# Substitutions in a minibinder against an Anaerolineae homeodomain protein

The target is a homeodomain phBC6A51-type domain-containing protein from Anaerolineae, possibly just one domain of it. Its site is mostly helical, a hydrophobic stretch bordered by polar and charged side chains.

Target sequence: MSKQENTENGITAKQSKAISALLTSRTIGEAATSAGVAERTLYTWLKRADFRGALREAQNELLDTTTRRLANGQTAALDTMEKLIQSARHESTRLTACVQWVNLFLRFNEVKNIEERLTELERQVQNGGK

Starting minibinder, 83 residues: MSIYDMLRERRQGFYELIRSSLSPDEQAEIEAMLAETDAAGAVVLANRDADPERRAALMASYHDISSALMHRIRDIVERKLNS

A model of the two together, with the target as the first chain:
């Protein structure tokens, strides 16, 4: 069931749901399934400038939120490891905390890939339209 | 502040915590890799408006360089832990 036409910037509620799915899915097919639309419909929307503009705006907001979380040190595990590195009594405890810090930091690299995913989706649409 | 700048600050703070546990040769190696990683991030930022394929290549290069730095630190620390 589609939502009432409650649009901002010409985007329907269904299209807004699809934008959210695109930001959280690995493929266009997964996004289409999550948003409850046909994959072909999603490809059609990705060719429209208004839809791409809304997607880019949502991406920028997501990147800004993620950046603020990292800046504020929201990851208690990294902070805890740094405390152990600085002040733990035993050298083996400090070294183990260093290893765990690296493992945790590598996991945060996954967040930076959102822009890469949207860039790849835009490329797929343009190539498909040629 | 960009995510690349925030990650740089976090990497630098971590290095300052571990530097005294590294030999001079290890310090020189990691400091060179830190500089390389910082430079790669600056290149990504300087090319925000480049075409998508160029941006993706620069971001992949940054990711590879950043990951190599982190894996090298972990290797060094794990050897010290196991000796």
């Amino acid at each position: 069931m589609s939502k009432q036409e409650n649009t901002e910037n010409g985007i329907t509620a269904k299209q807004s749901k699809a934008i959210s799915a695109l930001l959280t899915s690995r493929t266009i097919g997964e996004a289409a399934t999550s948003a409850g639309v046909a994959e072909r419909t999603l490809y059609t929307w990705l060719k429209r400038a208004d839809f791409r503009g809304a997607l880019r705006e949502a991406q920028n907001e997501l990147l800004d939120t993620t950046t603020r979380r990292l800046a504020n040190g929201q990851t208690a595990a990294l902070d805890t490891m740094e405390k152990l590195i600085q002040s733990a009594r035993h050298e083996s405890t400090r070294l183990t905390a260093c290893v765990q810090w690296v493992n945790l930091f590598l996991r945060f690299n996954e967040v930076k890939n959102i822009e890469e995913r949207l860039t790849e989706l835009e490329r797929q649409v343009q190539n498909g339209g040629k | 502040m960009s995510i690349y700048d925030m990650l740089r600050e976090r990497r630098q703070g971590f290095y300052e915590l571990i530097r005294s546990s590294l030999s001079p040769d290890e310090q020189a190696e990691i400091e060179a890799m830190l500089a390389e990683t910082d430079a790669a991030g600056a290149v990504v930022l300087a090319n925000r408006d480049a075409d998508p394929e160029r941006r993706a290549a620069l971001m992949a290069s940054y990711h590879d360089i950043s990951s190599a730095l982190m894996h090298r630190i972990r290797d060094i620390v794990e050897r010290k832990l196991n000796s």

The binder meets the site with helices 1 and 3. Its F14, M70 and V77 cover a patch that includes target C98, W101, V102 and F105, while its R10 forms salt bridges with target D79 and E82.

All structures and outcomes here are computed predictions, with no experimental check. Each mutant is made from the running best and compared with it.

## Mutant 1: I73T/K80V

Q: What does I73T/K80V do in helix 3?

A: Predicted affinity is lower, so the starting design stays. Binder T73 only grazes target V102, as isoleucine did, while binder V80 sits more firmly against target L95 than lysine did. Binder M70 loses target W101, but helix 1 gains hydrogen bonds to target R94. These mixed changes leave the decline unexplained, though threonine and valine are both poor helix formers.

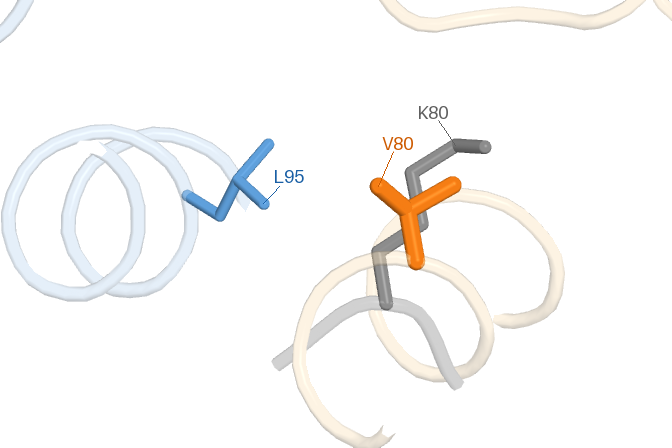
K80V beside target L95, with the old side chain gray, the new one orange and the target's residues blue. Here and below, any dashes link polar atoms that lie close in one sampled model; a bond that most other predictions lack is treated as absent in the text.

## Mutant 2: S2H/R11K

Q: How does S2H/R11K compare with the start?

A: The pair is predicted to be neutral and is not kept. Binder position 2, in a loop, has no lasting target contact with either residue. In helix 1, K11 lies against target F105 as arginine did, plausibly because both have long aliphatic stems.

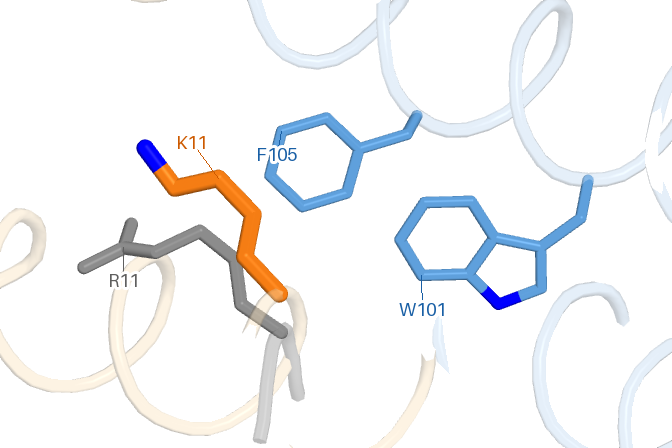
R11K with target W101 and F105.

## Mutant 3: M70L

Q: What follows from M70L in helix 3?

A: Predicted affinity is about the same, and methionine stays. Leucine retains target F105 and L106 but gives up W101 and V102. A shorter hydrophobic side chain appears adequate here.

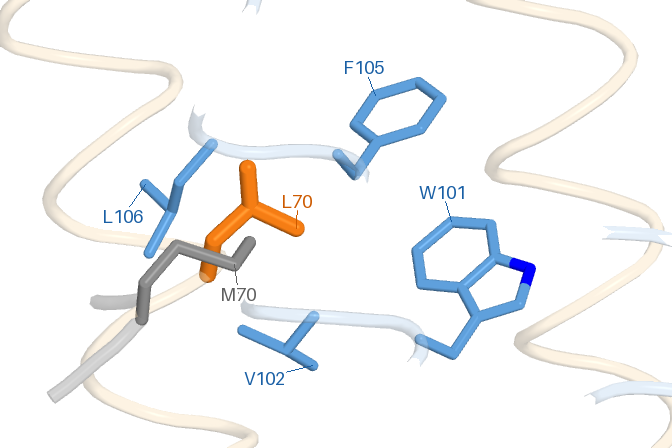
M70L among target W101, V102, F105 and L106.

## Mutant 4: S21L

Q: How does S21L in helix 1 fare?

A: It is predicted to bind better and becomes the running best. Serine had no persistent target contact, whereas leucine brushes target E91, L95 and C98. Binder I18 also settles against target I85, and binder K80 against target L95. Leucine may extend the hydrophobic face, although its own contacts are light.

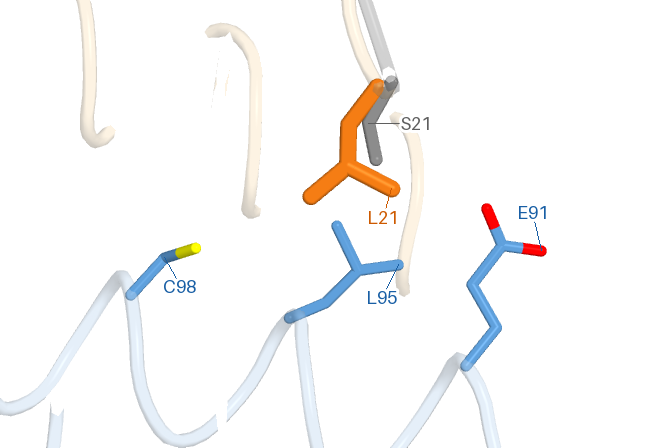
S21L near target E91, L95 and C98, with the old binder laid onto the new pose.

## Mutant 5: L7M/H63Y

Q: What happens when L7M/H63Y joins S21L?

A: The mutant comes out ahead in the prediction, and both substitutions carry forward. In helix 1, M7 contacts target F105 and F108 just as leucine did. In helix 3, histidine rested against target N113; tyrosine reaches target N109, K112 and N113 and hydrogen bonds to E116. Its larger ring and hydroxyl seem suited to this polar surface, but the pair cannot show which substitution earns the gain.

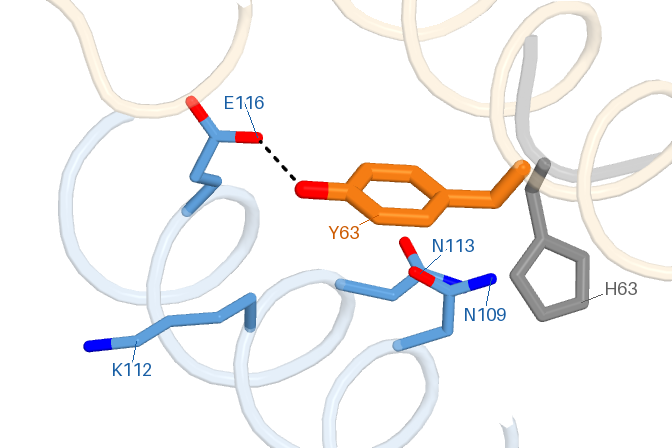
H63Y with target N109, K112, N113 and E116, the old binder overlaid on the new pose.

## Mutant 6: R11K/S20G

Q: What is the effect of R11K/S20G in helix 1?

A: It is expected to leave affinity about unchanged and is set aside. Binder K11 preserves the contact with target F105. Glycine removes binder S20's faint contact with target R94, which apparently matters little.

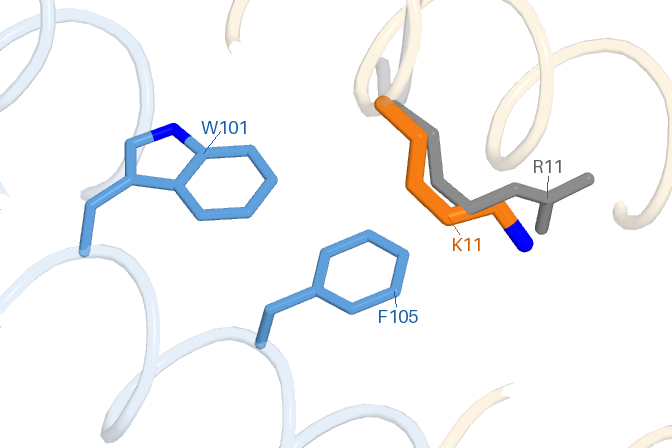
R11K next to target W101 and F105.

## Mutant 7: M70L

Q: How does M70L behave in the current running best?

A: It comes out level in the prediction and is not adopted. Leucine holds target V102, F105 and L106, losing only W101. Methionine's extra reach again seems dispensable.

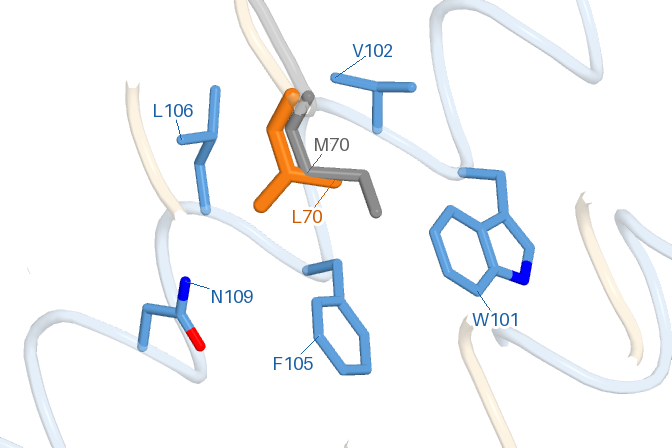
M70L facing target W101, V102, F105, L106 and N109.

## Mutant 8: L21R/Y63Q

Q: Where does L21R/Y63Q leave the design?

A: Predicted affinity is far lower, and the pair is dropped. Binder R21 trades leucine's light contacts for a salt bridge with target E91, but brings its positive charge near target R94. Binder Q63 hydrogen bonds to target N113 without tyrosine's packing or its bond to target E116. Binder Y4 loses that glutamate too. Charge repulsion, loss of the ring or both could be responsible.

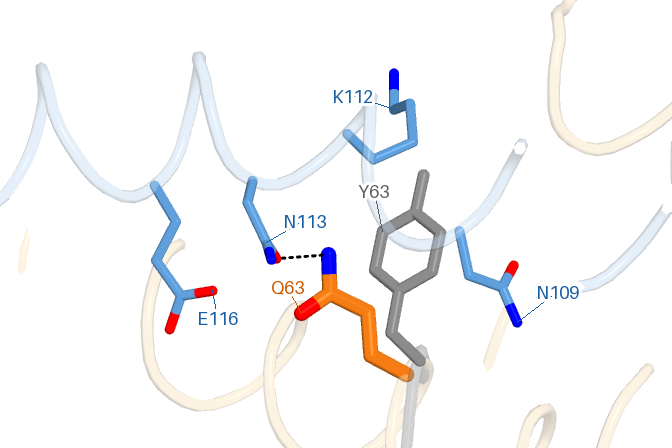
Y63Q with target N109, K112, N113 and E116, the old binder superposed on the new pose.

## Mutant 9: Y63K

Q: What does Y63K do on its own?

A: It is predicted to be strongly deleterious, so tyrosine stays. Lysine forms a salt bridge with target E116 but loses the packing against target N109, K112 and N113. Binder Y4 also loses its hydrogen bond to target E116. A complementary charge apparently cannot replace the ring's broad contact.

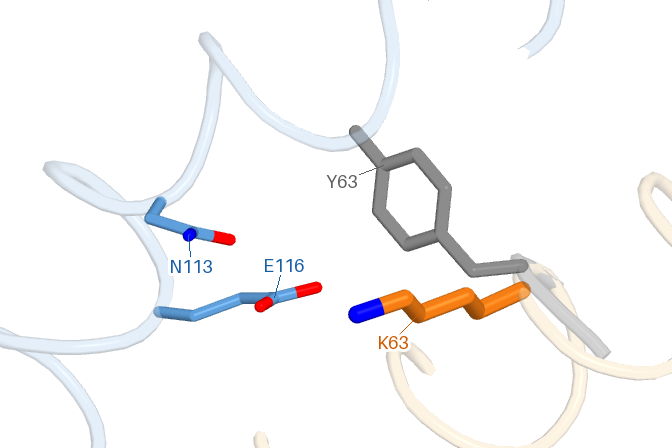
Y63K by target N113 and E116, with the old binder laid onto the new pose.

## Mutant 10: A56N

Q: How does the design respond to A56N in helix 3?

A: Predicted binding is much the same, and alanine remains. Alanine has no stable target contact, and asparagine only skims target R117 and E120, probably too lightly to matter.

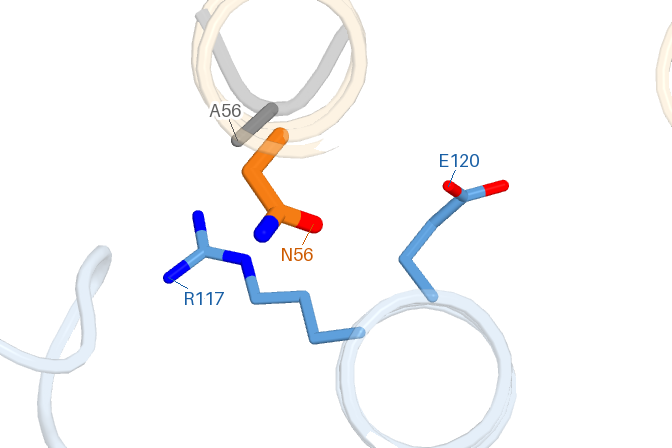
A56N near target R117 and E120.

## Mutant 11: R11L/S67W

Q: What comes of R11L/S67W?

A: The mutant falls far behind in the prediction and is discarded. Binder L11 still meets target F105. In helix 3, serine lightly touched target L106 and N109, whereas tryptophan presses against L106. Binder F14 loses target C98, and binder I3 loses target K112. The bulky indole may disturb the fit, or position 11 may need its charge; the effects are not separated.

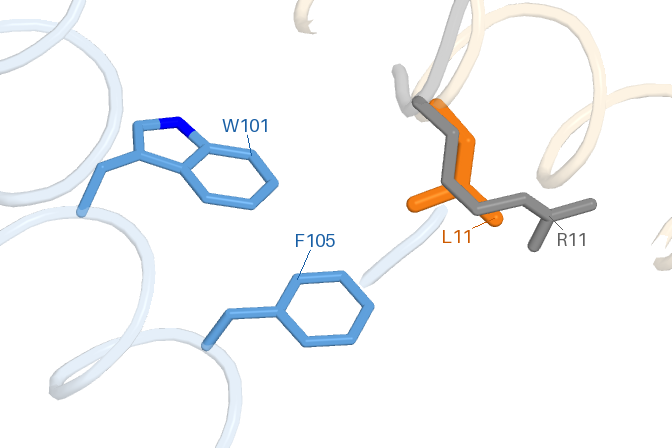
R11L with target W101 and F105, the old binder overlaid on the new pose.

## Mutant 12: R11V/F14I

Q: How does R11V/F14I in helix 1 turn out?

A: It is expected to reduce affinity sharply and is not kept. Binder V11 retains target F105 and adds W101. Binder F14 was nestled among target I85, C98, W101 and V102, but isoleucine reaches only E82 and W101. Poorer filling of this hydrophobic patch is a likely cause, though R11V may contribute.

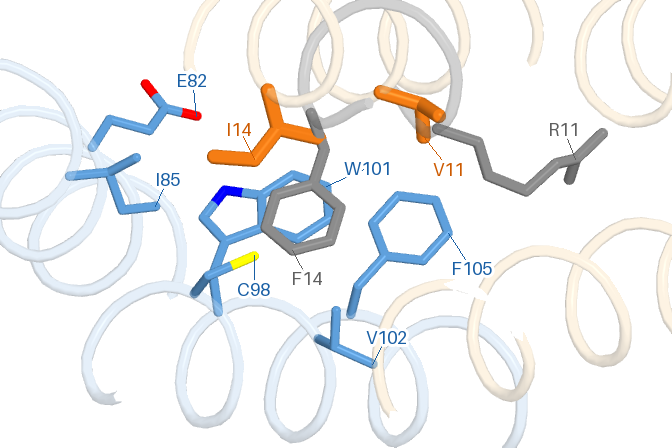
R11V/F14I amid target E82, I85, C98, W101, V102 and F105.

## Mutant 13: R55K

Q: What does R55K do in helix 3?

A: The substitution is predicted to be neutral, and arginine stays. Both side chains lie against target E120, form a salt bridge with it and sit near the like charge of target R123. Either long, positive residue seems to serve.

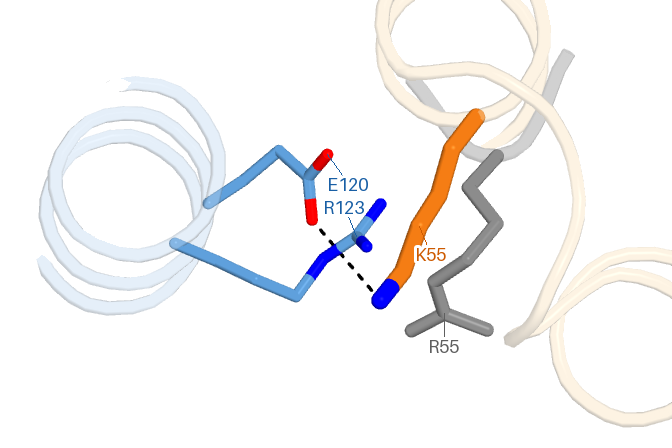
R55K beside target E120 and R123.

## Mutant 14: L81M

Q: How does L81M fare at the end of helix 3?

A: Predicted affinity hardly moves, so leucine remains. Methionine keeps target L95 but loses S92, and binder K80 comes away from target L95. This edge of the interface appears to tolerate small rearrangements.

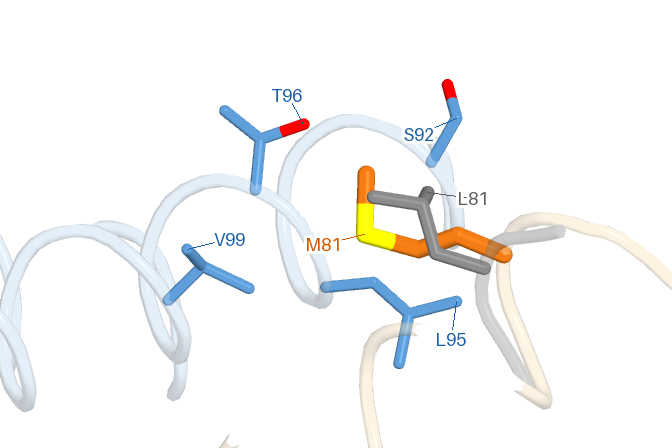
L81M with target S92, L95, T96 and V99.

## Mutant 15: Y63E

Q: What is the result of Y63E alone?

A: It is predicted to bind far worse and is rejected. Glutamate forms a salt bridge with target K112 but gives up N109, N113 and E116, and binder Y4 also parts from target E116. As with lysine, an ion pair seems a poor exchange for tyrosine's packing and hydrogen bond.

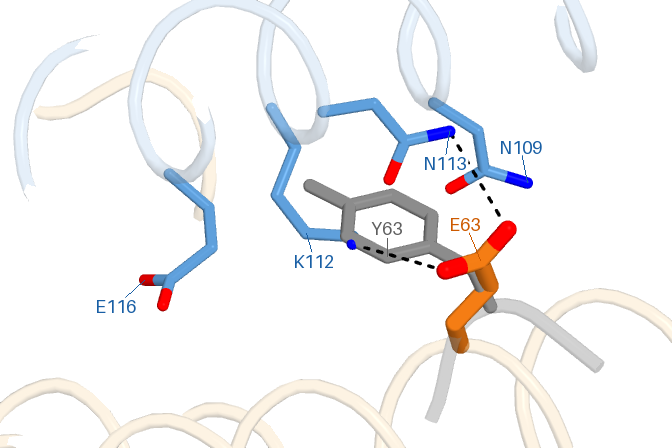
Y63E facing target N109, K112, N113 and E116.

## Mutant 16: R74V/L81W

Q: What happens with R74V/L81W in helix 3?

A: Predicted affinity is much lower, and neither substitution is kept. Binder V74 retains target V102 but loses arginine's contact with V99 and hydrogen bond to N103. Binder W81 leaves target S92 and spreads over E91, R94, L95 and C98. The binder shifts, and its I3 and Y4 lose target K112 and E116, respectively. Lost reach at 74 or added bulk at 81 could explain this.

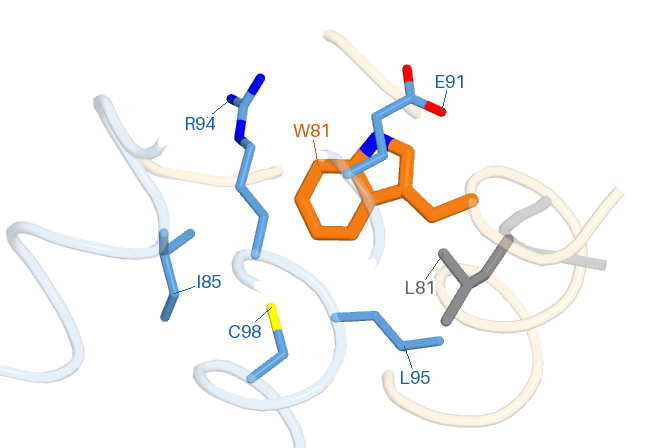
L81W among target I85, E91, R94, L95 and C98, the old binder superposed on the new pose.

## Mutant 17: L17A/Y63E

Q: How does L17A/Y63E compare with the running best?

A: It comes out far behind in the prediction and is dropped. In helix 1, alanine contacts target I85 and Q86, where leucine met E82 and Q86. Binder E63 offers only a hydrogen bond to target N113 in place of tyrosine's contacts. Y63E alone caused a large decline, so L17A's share is unclear.

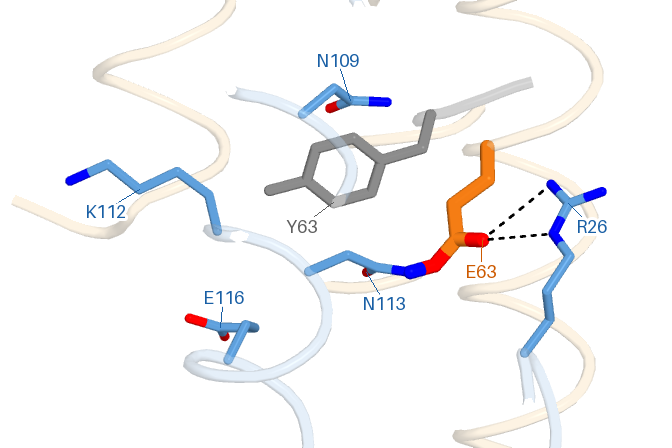
Y63E with target R26, N109, K112, N113 and E116.

## Mutant 18: F14I/Y63E

Q: What does F14I/Y63E do?

A: The pair is predicted to be highly deleterious, and the running best stands. Binder I14 keeps only target W101 of phenylalanine's partners, and binder E63 has only a salt bridge with target K112. Both positions lose aromatic packing, though Y63E could account for a large decline by itself.

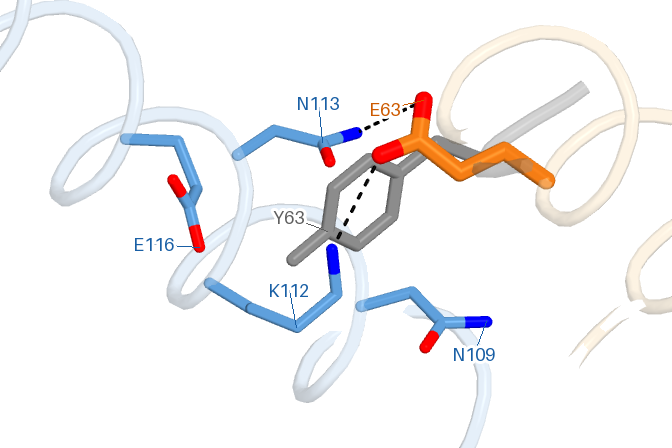
Y63E beside target N109, K112, N113 and E116.

## The final design: L7M/S21L/H63Y

The overall best is mutant 5, which is predicted to bind far better than the start, with a confidently modelled interface.

Final sequence: MSIYDMMRERRQGFYELIRSLLSPDEQAEIEAMLAETDAAGAVVLANRDADPERRAALMASYYDISSALMHRIRDIVERKLNS

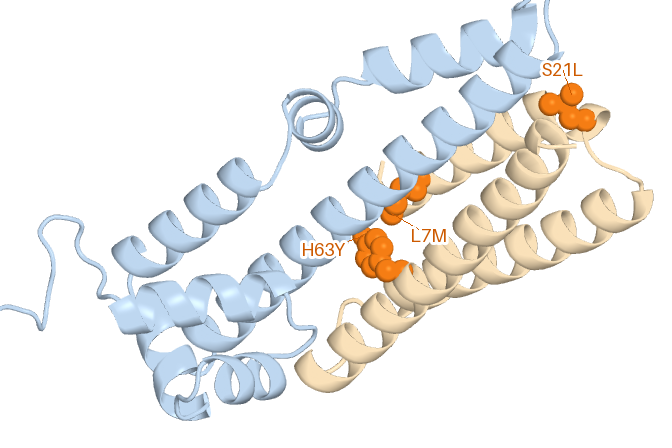
The final complex, with the target pale blue, the binder pale orange and the L7M/S21L/H63Y side chains as orange spheres.

## What this target wants from a binder

The predictions favor broad hydrophobic cover of the target from L95 to F108, supplied by binder M7, F14, M70, V77 and L81, with leucine at binder position 21 on the rim. Polar contacts surround this core: binder R10 pairs with target D79 and E82, binder R55 with target E120, and binder D64 with target R26, while binder R74 hydrogen bonds to target N103. Binder R10, D64 and V77 were never varied, so their roles rest on modelled contacts alone.

The clearest preference is for tyrosine at binder position 63, lying across target N109, K112 and N113 and hydrogen bonding to E116. Lysine or glutamate there sharply lowers predicted affinity despite forming a salt bridge. The binder tolerates lysine at 11 or 55, leucine at 70 and methionine at 81.

The predictions also disfavor designs with I73T/K80V, arginine at 21, isoleucine at 14, leucine or valine at 11, valine at 74, or tryptophan at 67 or 81. These were tried only in pairs, so none can be blamed individually.